Side-chain swaps in a minibinder against a RelE/ParE family toxin

An arginine in a loop near the end of the chain marks one edge of this site on a bacterial type II toxin-antitoxin system RelE/ParE family toxin. Beside it, strands and loops mix further arginines with hydrophobic side chains.

Target sequence: MRILDAMYELRFDKNAENVYKKVEVNLVRRLNRCFEHLRENLYSHPNLKRLSGTLSGLYRCRVGDWRVIYEVVESEQVVNILQIVHRGSAYR

Starting minibinder, 88 residues: MTEEEKEVEKQMNELLEKMAKTKDEKEMLKLMKEALEIMKKHKLTEEEIDNYWNLIVMAISPGDKFPEKVYDKLVDKLNKEIDEILKQ

A model of the two together, with the target as the first chain:
């Protein structure tokens, strides 16, 4: 099991940052809990799932109907939040 | 893994590679339509469809590949089409 300690920096891709700024406060709170867990204990969160195939090396955290897609750059001790995307078409 | 599952994976991987390389909105829409047709044809599980949704989103996401309006349109269309597949 790999443990991400408190010194990992979270960085947001522009698309993920734009989504984060626009969503409602209850989702922001849940996303922040996901992000803190990623910084401290990346692989023990029950909603994490390793992706496979051509995009291996990327990870997903599920937050309700939302997905947080991220990568871990070990050489820089960074977690890049690449996307925060709603799965259902009903969200506008 | 069954022969059907191997064929679906092969076809989807080929499409995902093309999606990852293109910066053209019309080509992306064409490739996305092809991927959606494969998912409709093969009666995939909800989990398999969710996984392909994630992979397609990742293919359109790196860097500043598309302007924000184009990205939003692509994701909106993808979500609607996947919802239709899940209803069948």
């Amino acid at each position: 099991m790999r443990i991400l300690d408190a010194m990992y920096e979270l960085r947001f891709d522009k698309n993920a940052e734009n989504v984060y700024k626009k969503v409602e406060v209850n989702l922001v709170r849940r996303l922040n809990r996901c992000f803190e867990h990623l910084r401290e204990n990346l692989y023990s969160h029950p909603n994490l799932k390793r992706l496979s195939g051509t995009l291996s090396g990327l990870y997903r955290c599920r937050v309700g109907d939302w997905r947080v897609i991220y990568e871990v750059v070990e050489s820089e001790q960074v977690v890049n939040i690449l996307q925060i995307v709603h799965r259902g078409s009903a969200y506008r | 893994m069954t022969e059907e599952e191997k064929e679906v994976e092969k076809q989807m991987n080929e499409l995902l590679e093309k999606m990852a390389k293109t910066k053209d909105e019309k080509e992306m829409l064409k490739l996305m339509k092809e991927a959606l047709e494969i998912m409709k044809k093969h009666k995939l599980t909800e989990e398999e469809i969710d996984n392909y949704w994630n992979l397609i989103v990742m293919a359109i996401s790196p860097g500043d590949k598309f302007p924000e309006k184009v990205y939003d349109k692509l994701v909106d269309k993808l979500n609607k089409e996947i919802d239709e597949i899940l209803k069948q």

All structures and binding effects here come from computation rather than experiment. Swaps always refer to the binder, and each variant is compared with the reference, the best design so far. The first reference is the starting design, which has no reliably modelled position on the target.

1. What do E17D in helix 1 and D50E and N51E in helix 3 do together? Result: predicted binding is stronger, and this variant becomes the reference. Binder Glu50 forms a salt bridge with target Arg87, while binder Glu51 pairs with target Arg60 and rests against target Leu48. Binder Asp17 makes no lasting contact. Acids plausibly suit this basic surface, though no single swap can take the credit.

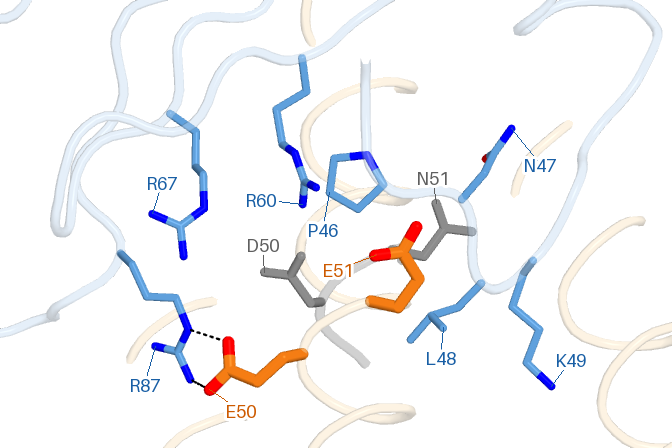
D50E and N51E near target Leu48, Arg60 and Arg87, with old side chains gray, new ones orange and target residues blue. Each close-up shows one of several predicted models, with close polar atoms joined by dashes; the text follows the consensus of the predictions, so the two can differ.

2. How does a variant with N13V in helix 1 and the loop swaps S61L and D64H fare? Result: it scores about level with the reference, which stays. Binder Leu61 lies more fully against target Ile69 and Gln83, and D64H removes a like charge near target Asp13. Binder Val57 loses target Ile69, however, so gains and losses may cancel.

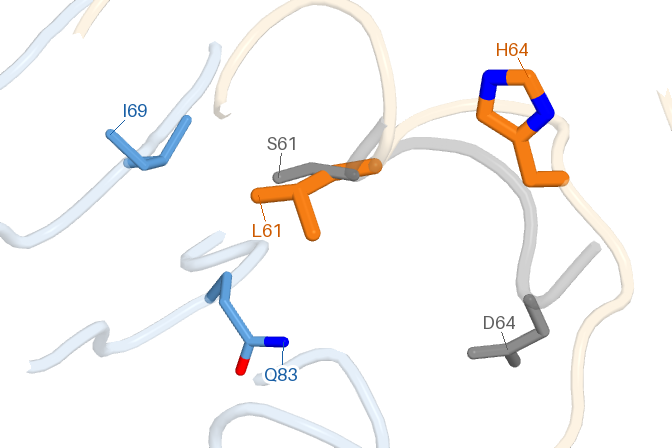
S61L and D64H, with target Ile69 and Gln83.

3. Does K21Y in helix 1 matter? Result: it is predicted to be damaging and is dropped. Binder Lys21 has no stable target contact, yet with tyrosine the binder's placement becomes uncertain. The contacts do not explain why.

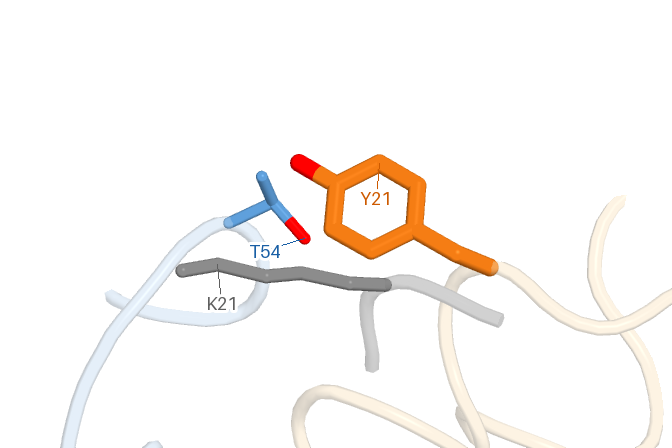
K21Y, with target Thr54.

4. What follows from W53F in helix 3? Result: the variant scores above the reference and replaces it. Binder Phe53 keeps tryptophan's contacts with target Val85 and Arg87 but leaves target Arg67, which now forms a salt bridge with binder Glu50 and a hydrogen bond with binder Asn54. The smaller ring may make room for these polar pairings.

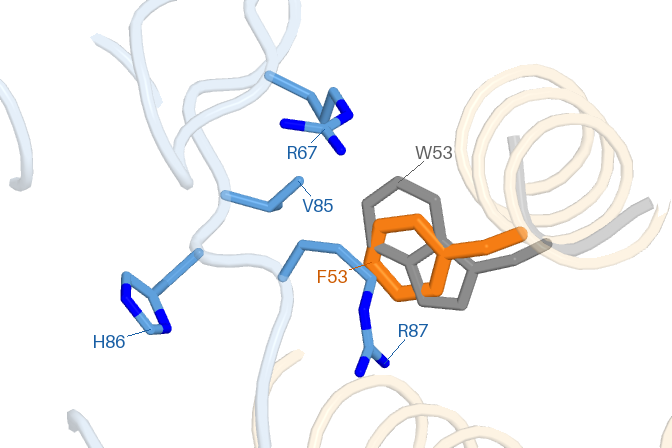
W53F beside target Arg67, Val85 and Arg87.

5. What about adding a hydroxyl to that ring, with F53Y? Result: predicted binding is weaker, so binder Phe53 stays. Tyrosine still touches target Arg87 but loses target Val85, and binder Asn79 loses hydrogen bonds to target Arg87 and Gly88. A polar tip may fit poorly beside the valine.

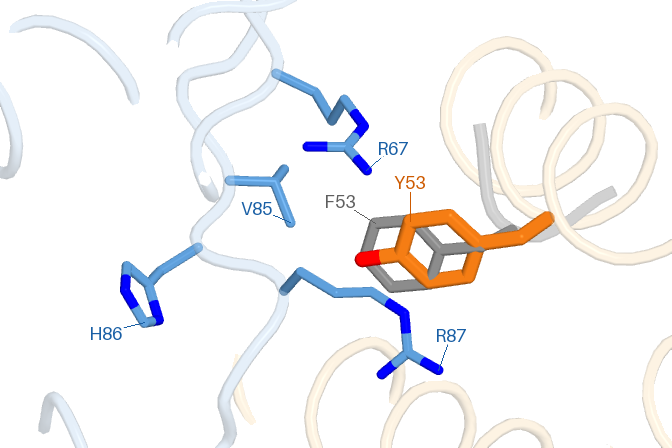
F53Y beside target Val85 and Arg87.

6. How do E51L and F53P in helix 3 combine with D72W in helix 4? Result: the variant scores far below the reference and is discarded. No dependable complex emerges. Leucine cannot keep binder Glu51's salt bridge to target Arg60, and proline removes the aromatic ring and may distort the helix, but these effects cannot be separated.

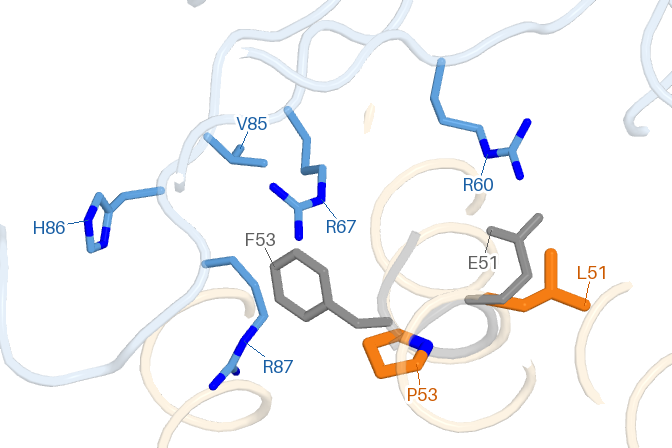
F53P and E51L, with target Arg60, Val85 and Arg87.

7. What happens with N13K in helix 1 plus I82V and D83A in helix 4? Result: predicted binding is much weaker, and the reference stands. The binder's position is no longer clear. In the reference, binder Ile82 leans on target Arg87, while binder Asp83 pairs with that arginine and hydrogen-bonds to target Ser89. Alanine cannot supply those polar links, a likely part of the cost.

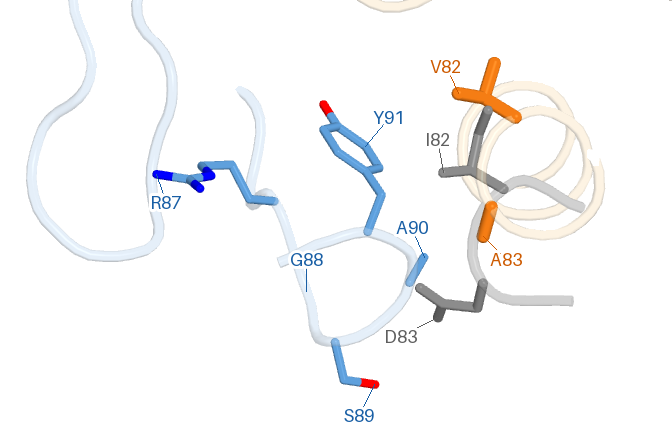
D83A and I82V near target Arg87, Gly88 and Ser89.

8. What does N54I in helix 3 change? Result: it is predicted to be advantageous and is carried forward. Binder Ile54 gives up asparagine's hydrogen bond to target Arg67, keeps touching target Arg60, and reaches target Leu51 and Ile69. A nonpolar side chain seems to suit this patch. The binder also shifts, its Glu50 trading target Arg87 for Arg60.

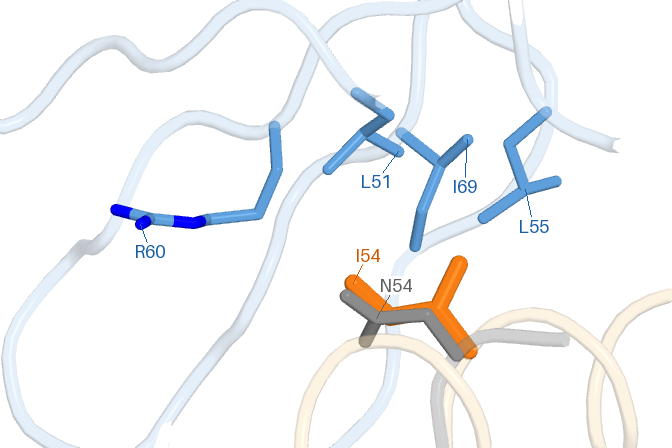
N54I among target Leu51, Leu55, Arg60 and Ile69.

9. Does L55M in helix 3 make a difference? Result: the swap is predicted to be tolerated, with no clear gain, and is not kept. Either side chain rests on the target's own Leu55, suggesting that both provide the needed hydrophobic surface.

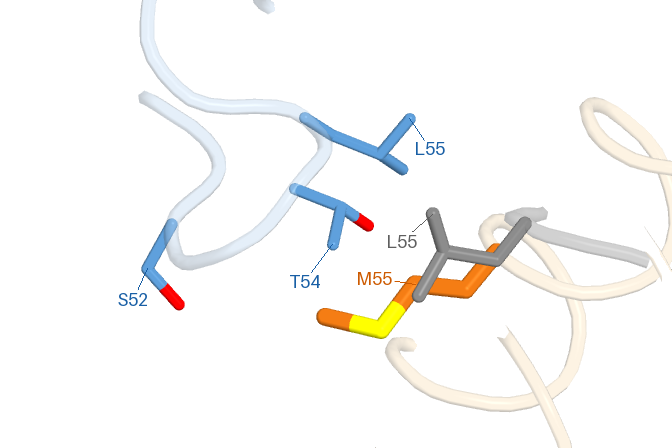
L55M near target Ser52, Thr54 and Leu55.

10. How does E47W in helix 3 compare? Result: the variant is predicted to bind worse and is set aside. Binder Glu47's salt bridge to target Lys49 disappears, and tryptophan finds no consistent partner. New contacts elsewhere, including those with target Gln83, apparently do not compensate.

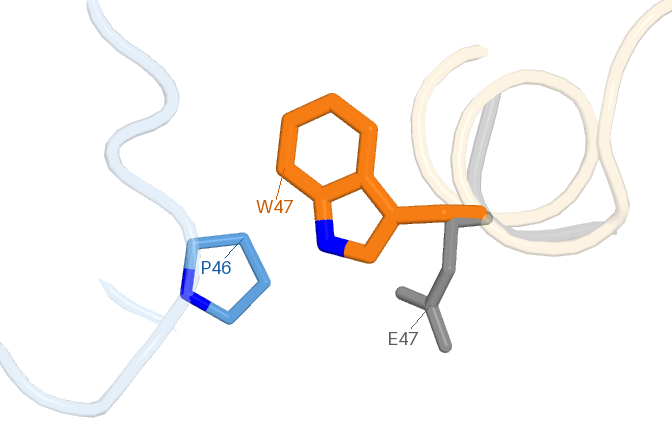
E47W, with target Pro46.

11. What comes of E51Y in helix 3 with E68R and D83E in helix 4? Result: this variant scores below the reference, which remains. Binder Tyr51 gains target Leu51 but loses the salt bridge to target Lys49. E68R turns attraction to target Lys22 into likely repulsion. Binder Glu83 still pairs with target Arg87 but lacks the hydrogen bonds to target Ser89. Any of these losses could contribute.

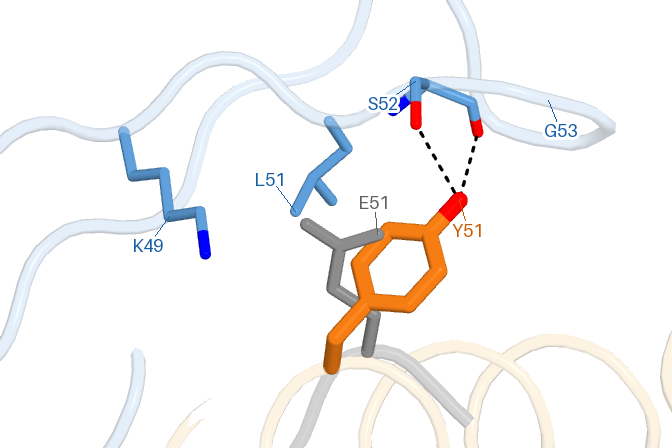
E51Y near target Lys49, Leu51 and Ser52.

12. What is the effect of E47Q, E51N and A59I, all in helix 3? Result: the variant is predicted to bind better and becomes the reference. Both salt bridges to target Lys49 go, and binder Gln47 only grazes the target. Binder Asn51 now meets target Leu48, and binder Ile59 reaches target Leu55, which alanine does not. Added packing may outweigh the lost charge pairs, though no swap is tested alone.

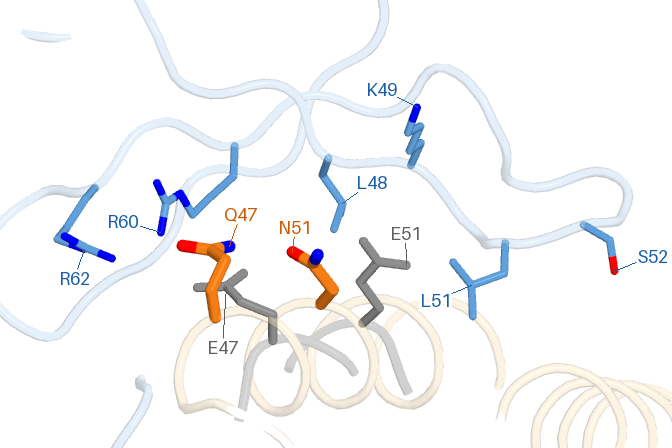
E51N and E47Q near target Leu48, Lys49, Arg60 and Arg62.

13. Where do Q47E, E50S and F53L in the same helix lead? Result: predicted binding is far weaker, and none is kept. The model cannot place the binder with confidence. Serine lacks the charge with which binder Glu50 engages target Arg60, Arg62 and Arg67, and the ring against target Val85 and Arg87 is also gone. Either loss could matter.

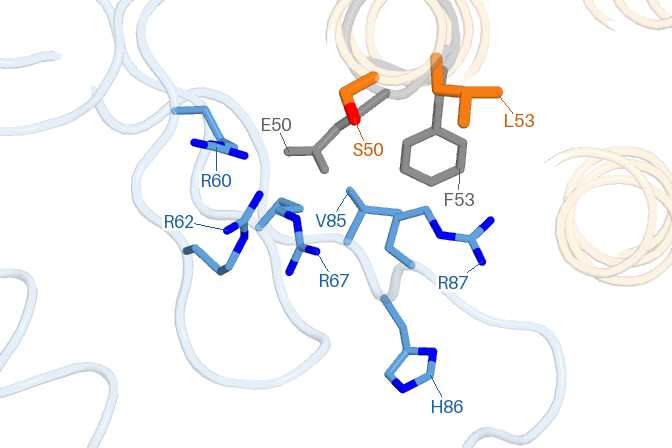
E50S and F53L, with target Arg60, Arg62, Arg67, Val85 and Arg87.

14. How does the binder respond to E9I, L55Y and N79K, in helices 1, 3 and 4? Result: the set is predicted to be very damaging and is rejected. No settled arrangement is found. Binder Asn79 had hydrogen-bonded to target Arg87 and the backbone of target His86 and Gly88, where lysine may be repelled by the arginine. Tyrosine might also crowd target Arg50 and Leu55.

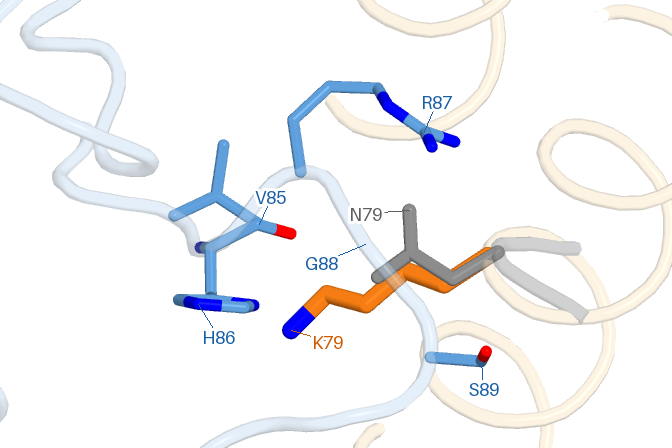
N79K beside target His86, Arg87 and Gly88.

15. What about N51S and M58L in helix 3 with I82F in helix 4? Result: the variant falls far below the reference and is dropped. Binder Met58 spans target Leu58, Ile69 and Leu82, whereas leucine reaches only Ile69. Binder Ser51 loses target Leu48, and binder Phe82 merely brushes target Arg87. Thinner packing across these sites probably explains the decline.

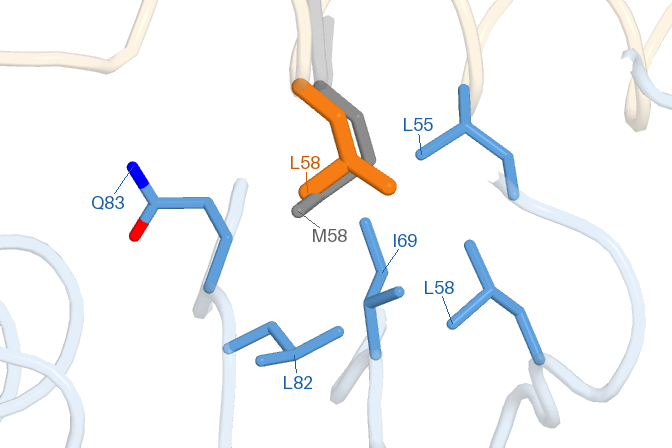
M58L facing target Leu58, Ile69 and Leu82.

16. What do D17E in helix 1 and E50M and M58E in helix 3 produce? Result: the variant is predicted to bind much worse, leaving the reference unchanged. Its docking is uncertain. E50M removes the acid from the target's arginine cluster, M58E brings a charge to a hydrophobic patch, and D17E lengthens the partner of target Arg50. The first two look chemically mismatched, but neither is isolated.

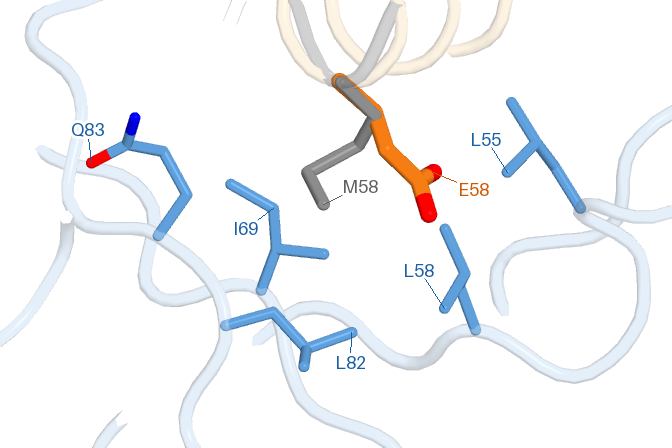
M58E, with target Leu58, Ile69 and Leu82.

17. Does M28L in helix 2 have an effect? Result: predicted binding is essentially unchanged, and the reference stays. Neither side chain keeps contact with the target, which probably accounts for this.

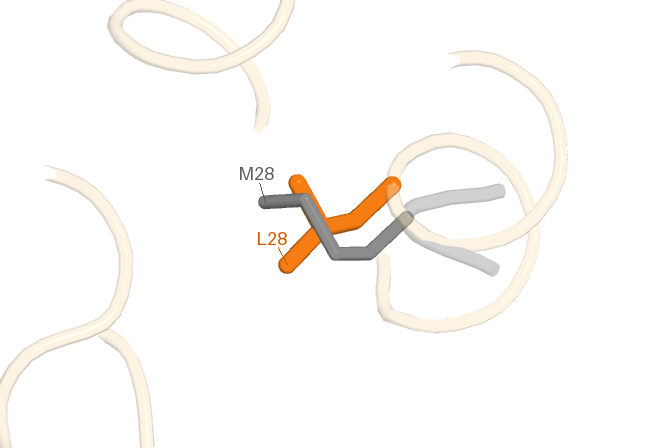
M28L, with no target residue near enough to draw.

18. What does F53L in helix 3 do alone? Result: it scores far below the reference and is not adopted. Without the ring against target Val85 and Arg87, the binder has no reliable placement. Hydrophobicity alone appears insufficient here, and this swap could account for much of the decline in variant 13.

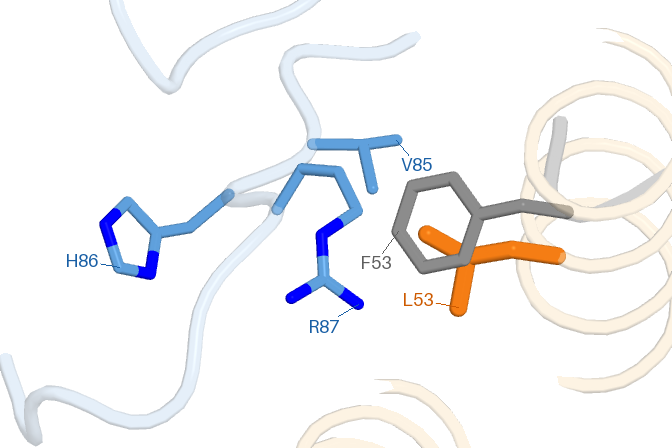
F53L beside target Val85, His86 and Arg87.

The best design is variant 12, with a confidently modelled interface and far stronger predicted binding than the start. It carries E17D, E47Q, D50E, W53F, N54I and A59I, with binder position 51 back to asparagine.

Final sequence: MTEEEKEVEKQMNELLDKMAKTKDEKEMLKLMKEALEIMKKHKLTEQEIENYFILIVMIISPGDKFPEKVYDKLVDKLNKEIDEILKQ

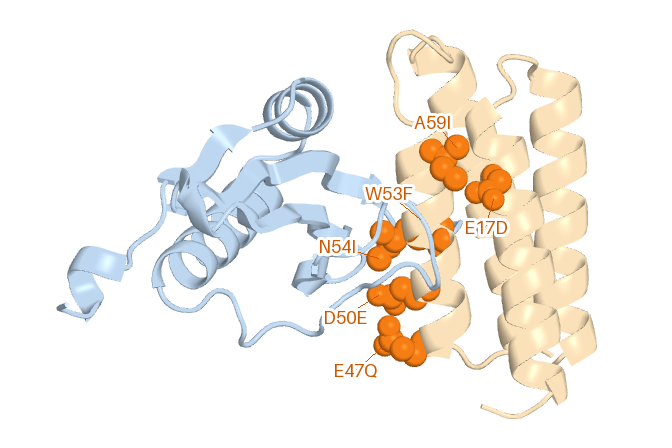
The whole final complex, with the target pale blue, the binder pale orange and side chains that differ from the start as orange spheres.

The predictions favor a binder whose helix 3 combines charge pairing with hydrophobic packing. Single swaps give the clearest evidence: phenylalanine at position 53, against target Val85 and Arg87, outperforms tryptophan, tyrosine and leucine, and isoleucine at 54 outperforms asparagine near target Ile69. Combined swaps suggest keeping binder Glu50 among target Arg60, Arg62 and Arg67, binder Met58 across target Leu58, Ile69 and Leu82, and binder Ile59 against target Leu55. Binder position 55 accepts leucine or methionine.

In helix 4, again on evidence from combined swaps, the predictions favor binder Asn79, Ile82 and Asp83 around the target's Arg87 loop, and binder Glu68 opposite target Lys22. They disfavor positive charges beside these basic residues, an acid in the hydrophobic patch, tryptophan at binder position 47, and loss of the plain aromatic ring at binder position 53.